# Side-chain substitutions in a minibinder against a bacillary arsenate reductase family protein

The target, an arsenate reductase family protein from Bacilli, offers a largely polar site. Arginines and lysines surround a short loop of proline and serine, with a few acidic residues nearby. A binder must cover this surface while compensating for the water it displaces from charged and hydrogen-bonding groups.

Target sequence: MLTLYHYPKCATSRKGKAWLDRHGLSYRIVDIVAETPDIETLRDLWQKSGLPLDRWFNPSSGLYRELGLKDRLPSMSDDEKLRLLAAHGKLIRRPVITDGKRVTIGFDEATMERVWLRGEGA

Starting binder, 94 residues: SEEEEEEILLREVREAVKEILKSKSERKQEKVVEEAQEIVREAVKEGDFYSAWKYIVMKLDDLYKIVGDDEAHTDIYYALEELVQKYFRRVAAQ

A model of the two together, with the target as the first chain:
Amino acid sequence: MLTLYHYPKCATSRKGKAWLDRHGLSYRIVDIVAETPDIETLRDLWQKSGLPLDRWFNPSSGLYRELGLKDRLPSMSDDEKLRLLAAHGKLIRRPVITDGKRVTIGFDEATMERVWLRGEGA
Amino acid sequence: SEEEEEEILLREVREAVKEILKSKSERKQEKVVEEAQEIVREAVKEGDFYSAWKYIVMKLDDLYKIVGDDEAHTDIYYALEELVQKYFRRVAAQ
Repeated sequence: MLTLYHYPKCATSRKGKAWLDRHGLSYRIVDIVAETPDIETLRDLWQKSGLPLDRWFNPSSGLYRELGLKDRLPSMSDDEKLRLLAAHGKLIRRPVITDGKRVTIGFDEATMERVWLRGEGA
Repeated sequence: SEEEEEEILLREVREAVKEILKSKSERKQEKVVEEAQEIVREAVKEGDFYSAWKYIVMKLDDLYKIVGDDEAHTDIYYALEELVQKYFRRVAAQ
């Protein structure tokens, strides 16, 4: 069973959902803004993603700009970054897709095919 | 060649930006295309996707000044990220 962390207002998140539907994959949806994951859930997802934590941020959001994160992220600890993401779901890069063991973030067909259709790790 | 892959990237960026901004004037579209193409042209010189991505992020405020619309800005950012990632995959496959 897949979980899709989704933001309906985001075009890229909708592409991820459409991709899952097109390939007949079953999933449950979590609205990443209305039901933002707590810090321990985000830490677990981040660690399983194998990506730098900075890649988990949406740098195009108005909140990212308002908070000056371009200049602040380099000096923030991982815990500070995770707290910020858990406090503001709009900052989280989406979509996020997971089966509890593997995680992909963003829309990238090559990675999604490899991980979700061929069963290979991210 | 990397020059050929860069040309594909620049064409793809133009196409994505014009589609996202199709309701705007041609002058606005071309202004944003020029800026977006310059951003990715410089970004790919970083040599790998993560470094290129950091360069794009550093230029997003400049891009926003030209785009002026939060939703279009986000759509353009994701398009640039996706296209630059594809560029590096094509180069690595050479």

The binder meets the target through its third and fourth helices. Each variant is compared with the reference, meaning the best design up to that point. All structures and effects on binding come from a prediction model, so they are plausible estimates and not measurements.

## 1. Y64S

Binder Y64, in helix 3, lies against target R65. With serine in its place, predicted affinity falls, and the starting design remains the reference. The serine only grazes R65. An aromatic ring can cover the long arginine side chain, and serine is probably too short to do the same.

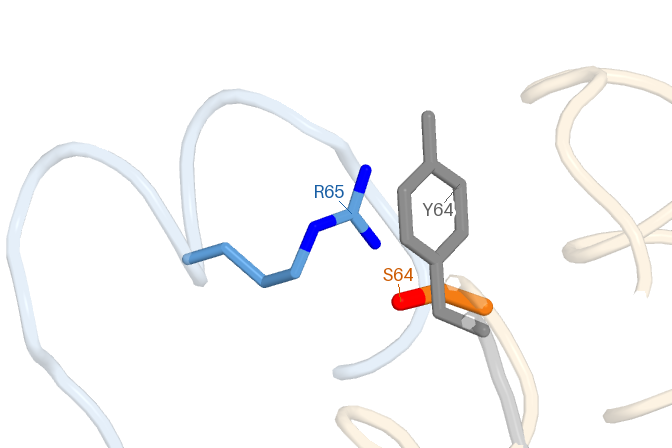
Y64S beside target R65, with the old side chain in gray, the new one in orange and target residues in blue. These views use one predicted model apiece and draw its polar contacts as dashes; the description keeps to bonds found in a majority of the models.

## 2. H73F

Binder H73, in helix 4, rests on target S60. Phenylalanine here is expected to help, and this variant becomes the reference.

F73 keeps the contact with S60. Nearby, binder T74 trades its hydrogen bond to S60 for simple packing, and binder Y78 loses touch with target C10. The gain may arise because a nonpolar ring is cheaper to bury against the loop than histidine, whose nitrogens need polar partners.

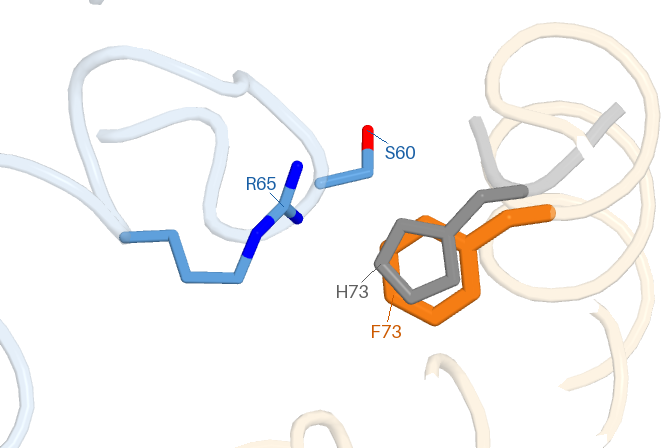
H73F with target S60 and R65.

## 3. Q85R

Binder Q85, in helix 4, forms a hydrogen bond with target D108. Changing it to arginine is predicted to be severely damaging.

Although arginine could in principle pair with the aspartate, R85 finds no lasting partner, and binder M58 also loses its contact with target K70. A long, positive side chain may be hard to accommodate near so basic a surface, but the contacts do not fully explain the size of the loss.

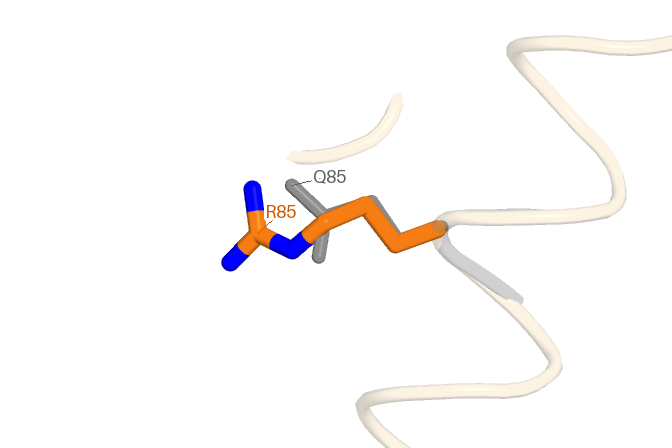
Q85R, with the old binder laid onto the new pose and no target residue close enough to be drawn.

## 4. E81Y

Binder E81, in the middle of helix 4, forms salt bridges with target R55 and R93. The tyrosine variant ranks far lower and is discarded. The model cannot place it on the target with confidence, so its contacts are unknown. Tyrosine presumably leaves the arginines without their counter-charge while adding bulk beside them.

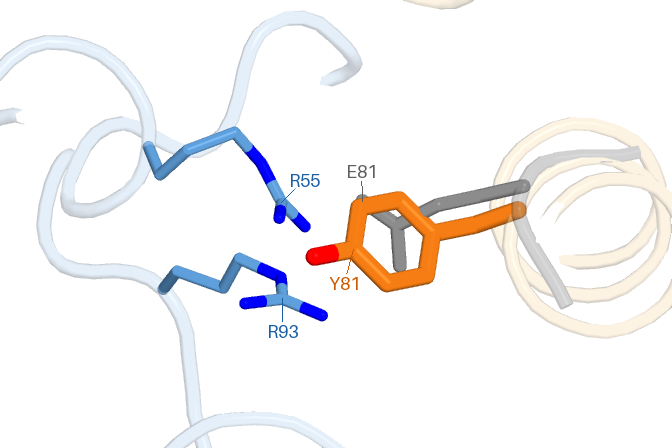
E81Y laid onto the earlier design's pose, with target R55 and R93.

## 5. T74N, D75W and R89K

These substitutions all lie in helix 4. Binder T74 sits against target S60, binder D75 brushes target A11, and binder R89 pairs with target D108 while resting on A110. Together, the changes send computed binding sharply down.

No reliable binding arrangement emerges. The large tryptophan, the removal of an acid and the weaker hydrogen-bonding capacity of lysine relative to arginine could each contribute, but the variant cannot separate them.

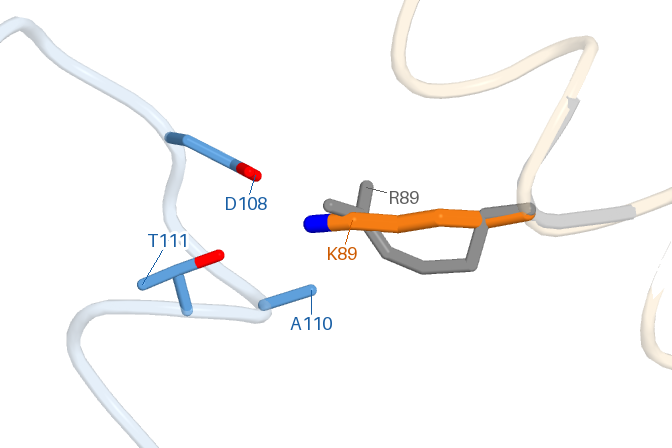
R89K laid onto the earlier design's pose, with target D108, A110 and T111.

## 6. D70E

In the reference, binder D70 in helix 4 makes only marginal contact with target R65. Lengthening it to glutamate is predicted to be tolerated without clear benefit, so D70 stays.

E70 forms a salt bridge with R65 and a hydrogen bond to the backbone of target G62. These bonds may do little more than repay the cost of desolvating and ordering a flexible side chain.

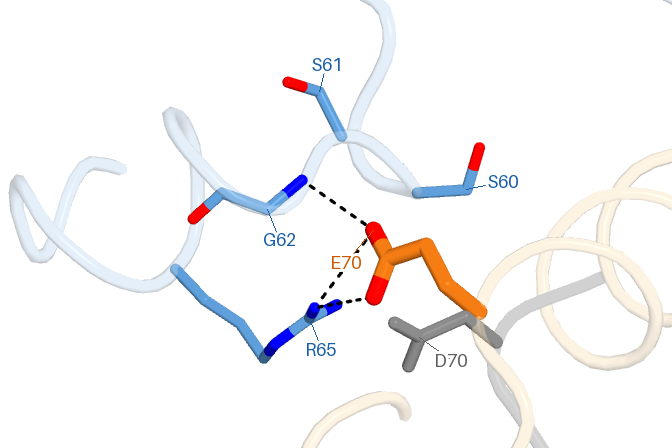
D70E with target S60, S61, G62 and R65.

## 7. M58S, T74E and Y78D

Binder M58, in helix 3, leans on target K70. In helix 4, binder T74 contacts target S60, and binder Y78 lies against target T12 and hydrogen-bonds to N58. Predicted affinity rises with the combined substitutions, and all three are carried into the new reference.

The binder's S58 hardly reaches target K70, while its E74 keeps the S60 contact. Binder D78 forms a hydrogen bond with target T12 and a salt bridge with R93, and binder Q85 packs against target D108. Added negative charge plausibly suits the basic site, although no single substitution can be credited from this variant.

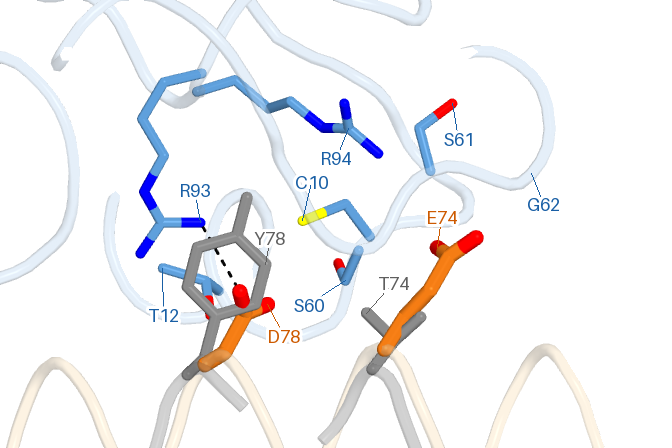
Y78D and T74E with target C10, T12, S60, R93 and R94.

## 8. S58D

Binder S58 sits at the fringe of the interface, just touching target K70. The aspartate variant ranks about level with the reference and is not adopted.

Binder D58 forms no salt bridge with the lysine, and the bridge between binder D78 and target R93 disappears. Aspartate is probably too short to engage K70 from this position, leaving its charge with little to do.

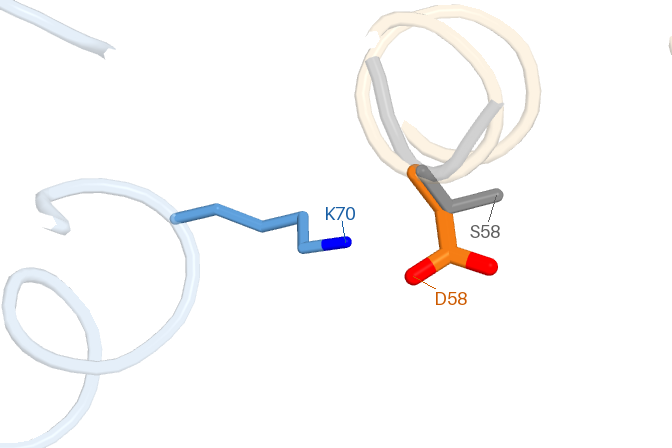
S58D with target K70.

## 9. E81G

Glycine removes the side chain of binder E81, which still bridges target R55 and R93. The substitution is expected to hurt badly.

G81 has no sustained contact with the target. Binder W53, D78 and Q85 also lose their contacts with target D54, R93 and D108, respectively, and a new salt bridge from binder E74 to target R94 does not compensate. Glycine can weaken a helix, but the similar result with tyrosine points to the missing carboxylate as the likely common cause.

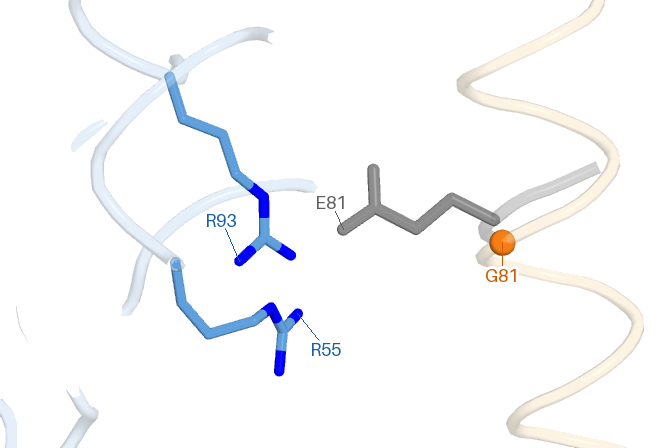
E81G with target R55 and R93.

## 10. E81Y in the current reference

Tyrosine again replaces binder E81, the partner of target R55 and R93, now in a design with acids at positions 74 and 78. Computed binding goes down steeply.

The binder adopts a different pose, in which Y81 only skims target A34. The neighbouring acids apparently cannot stand in for a carboxylate at position 81, suggesting that the placement of the charge matters for holding the binder in register.

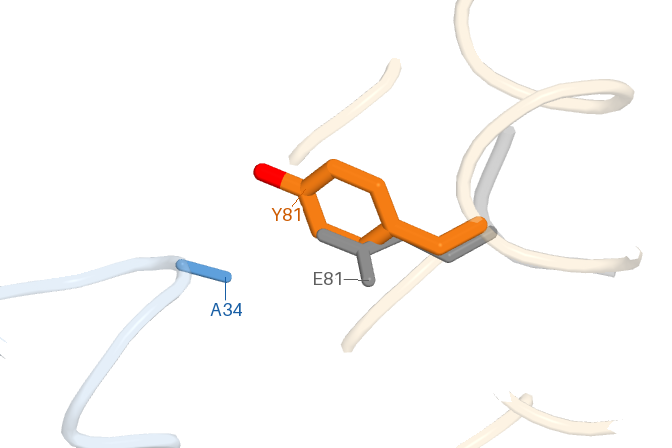
E81Y near target A34, with the old binder laid onto the new pose.

## 11. F73W, E74Q and D75I

Binder F73 and E74 both lie against target S60, while binder D75 is in slight contact with target A11. The triple variant ranks lower, and the reference is unchanged.

W73 makes only glancing contact with target P59 and S60, Q74 stays on S60, and I75 has no consistent partner. The bridge from binder D78 to target R93 is lost. Helix 3 gains contacts, with binder W53 meeting target P59, binder L60 meeting target Y64, and binder Y64 hydrogen-bonding to target R65. A poorer ring fit or the loss of two acids could outweigh these gains, but neither effect is isolated.

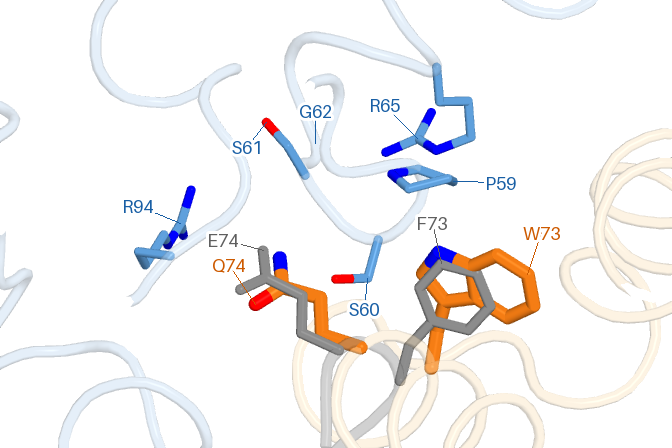
E74Q and F73W with target P59, S60, R65 and R94.

## 12. E35Y

Binder E35 lies in helix 2 and makes no regular contact with the target. Tyrosine leaves predicted affinity essentially unchanged and is not kept. Y35 also stays clear of the target, which probably explains why removing this acid matters so little.

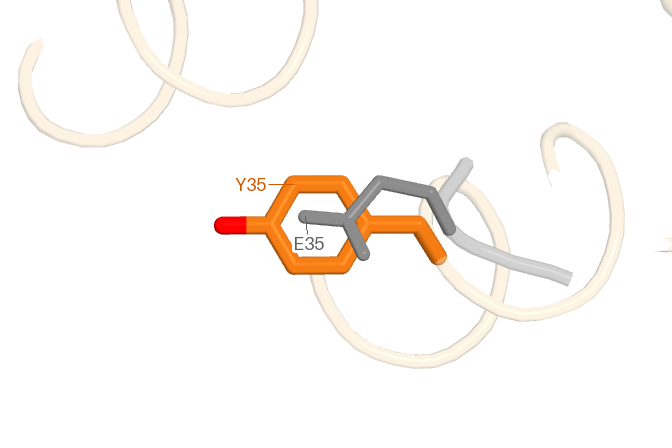
E35Y, with no target residue close enough to be drawn.

## 13. D78Y

This substitution restores the original tyrosine in place of binder D78, which hydrogen-bonds to target T12 and pairs with R93. The reversion is predicted to be neutral, and D78 is retained.

Y78 packs against target T12 and N58 and hydrogen-bonds to N58. Binder E74 gains a hydrogen bond to target N58 and a salt bridge with R94, while binder Q85 hydrogen-bonds to target D108. The two arrangements appear about equally good. The gain in variant 7 therefore probably owes more to T74E or M58S than to Y78D.

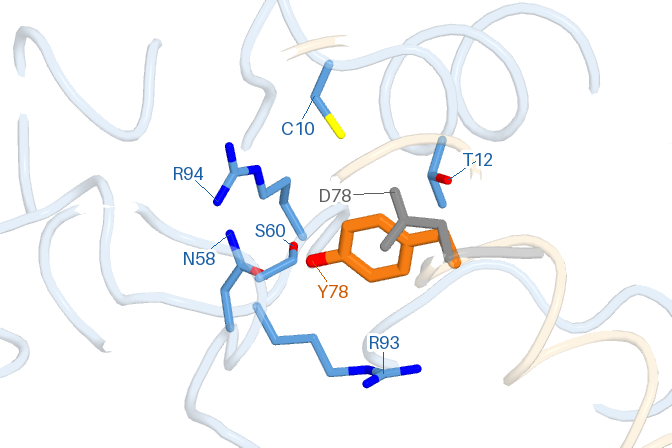
D78Y with target T12, N58, R93 and R94.

## 14. F49Q

Binder F49, in helix 3, lies against target R55. With glutamine, computed binding holds roughly steady, and the reference stands.

Q49 is barely in reach of R55, and binder D78 loses its bridge to target R93. The phenyl ring may be dispensable because binder Y50 and W53 also cover R55.

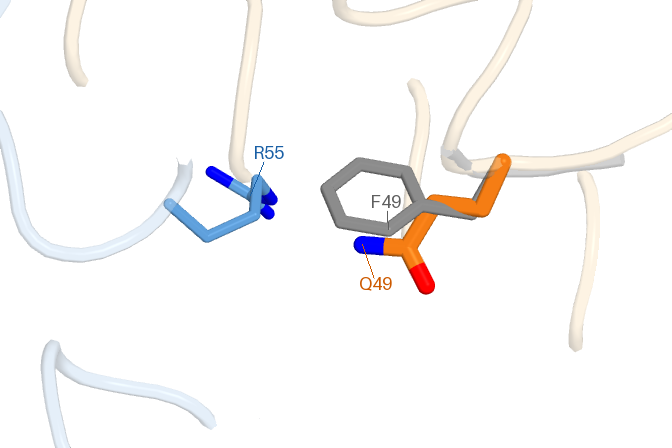
F49Q with target R55.

## 15. E81D

Aspartate shortens binder E81, which pairs with target R55 and R93, by one methylene group. The change is predicted to be advantageous and enters the reference.

D81 keeps the salt bridge with R55 but not with R93. Binder E74 gains a bridge to target R94, while binder D78 loses target R93 and binder Q85 loses its packing against target D108. Unlike glycine and tyrosine, aspartate preserves the charge that this position seems to need. Its shorter side chain may fit with less strain, though the contacts alone do not explain its advantage over glutamate.

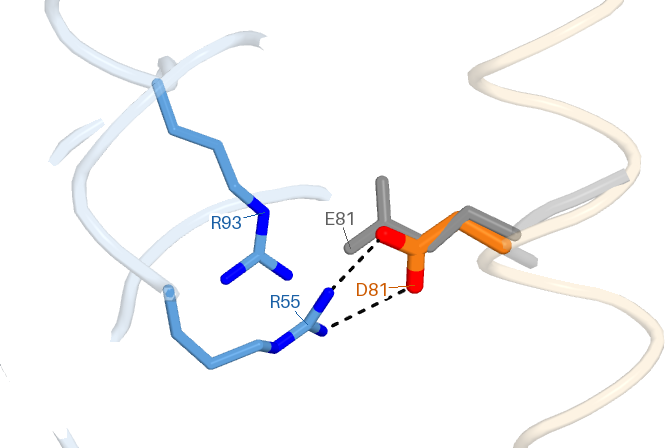
E81D with target R55 and R93.

## 16. F49D

Binder F49, still resting on target R55, is now replaced by aspartate. This variant ranks alongside the reference, so F49 is kept.

D49 forms a salt bridge with R55 and binder W53 gains contact with target P59, but the bridge from binder E74 to target R94 is lost. Because binder D81 already pairs with R55, another acid may add little. Aromatic, neutral polar and acidic side chains all appear acceptable here.

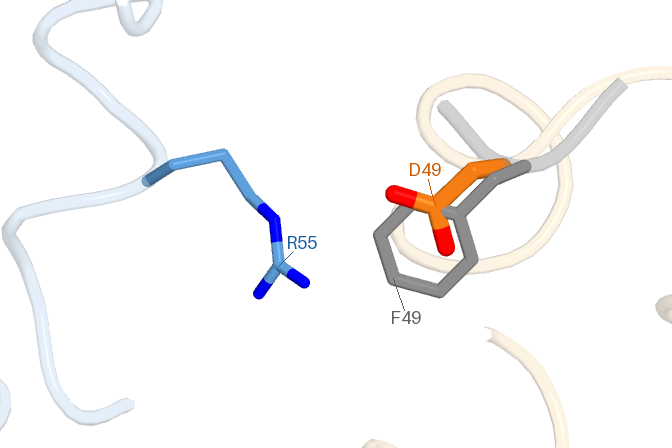
F49D with target R55.

## The best design and what the target favors

The best design is variant 15, which carries M58S, H73F, T74E, Y78D and E81D. It ranks far higher than the starting binder, and its interface is predicted with confidence.

Final binder sequence: SEEEEEEILLREVREAVKEILKSKSERKQEKVVEEAQEIVREAVKEGDFYSAWKYIVSKLDDLYKIVGDDEAFEDIYDALDELVQKYFRRVAAQ

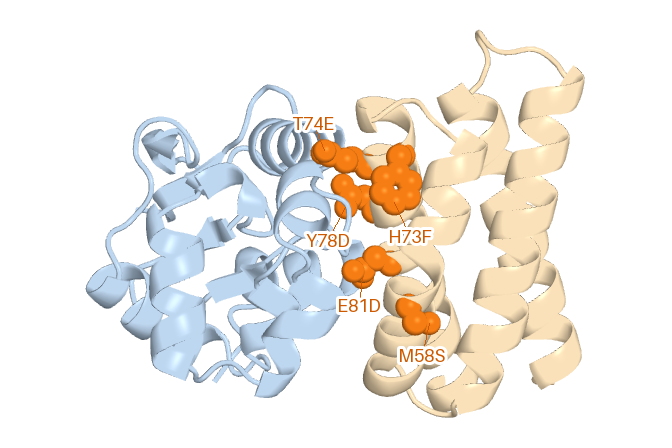
The whole final complex, with the target in pale blue, the binder in pale orange and side chains that differ from the start as orange spheres.

Above all, the predictions favor a carboxylate at binder position 81 facing target R55, with aspartate ahead of glutamate. They also favor phenylalanine over histidine at position 73, against target S60, and tyrosine over serine at position 64, against target R65. Glutamate at position 74, near target S60 and R94, belongs to a favorable combination but is not tested alone.

The rest of the modelled interface rests on binder positions that are not varied individually. Y50 and W53 cover target R55, while V57, L60 and Y77 pack around target P59. Binder D61, E82 and R89 pair with target K70, K15 and D108, respectively. Binder positions 49, 58, 70 and 78 accept more than one side chain, and the new salt bridges at 49 and 70 bring no predicted gain.

The predictions argue against removing the acid at binder position 81, placing arginine at 85 or cutting Y64 back to serine. They also disfavor both combinations that put a bulky hydrophobic residue at 75 while altering other helix 4 positions. Overall, they favor aromatic and aliphatic cover over the target's P59–S60 loop and arginine side chains, anchored by a well-placed acid at target R55.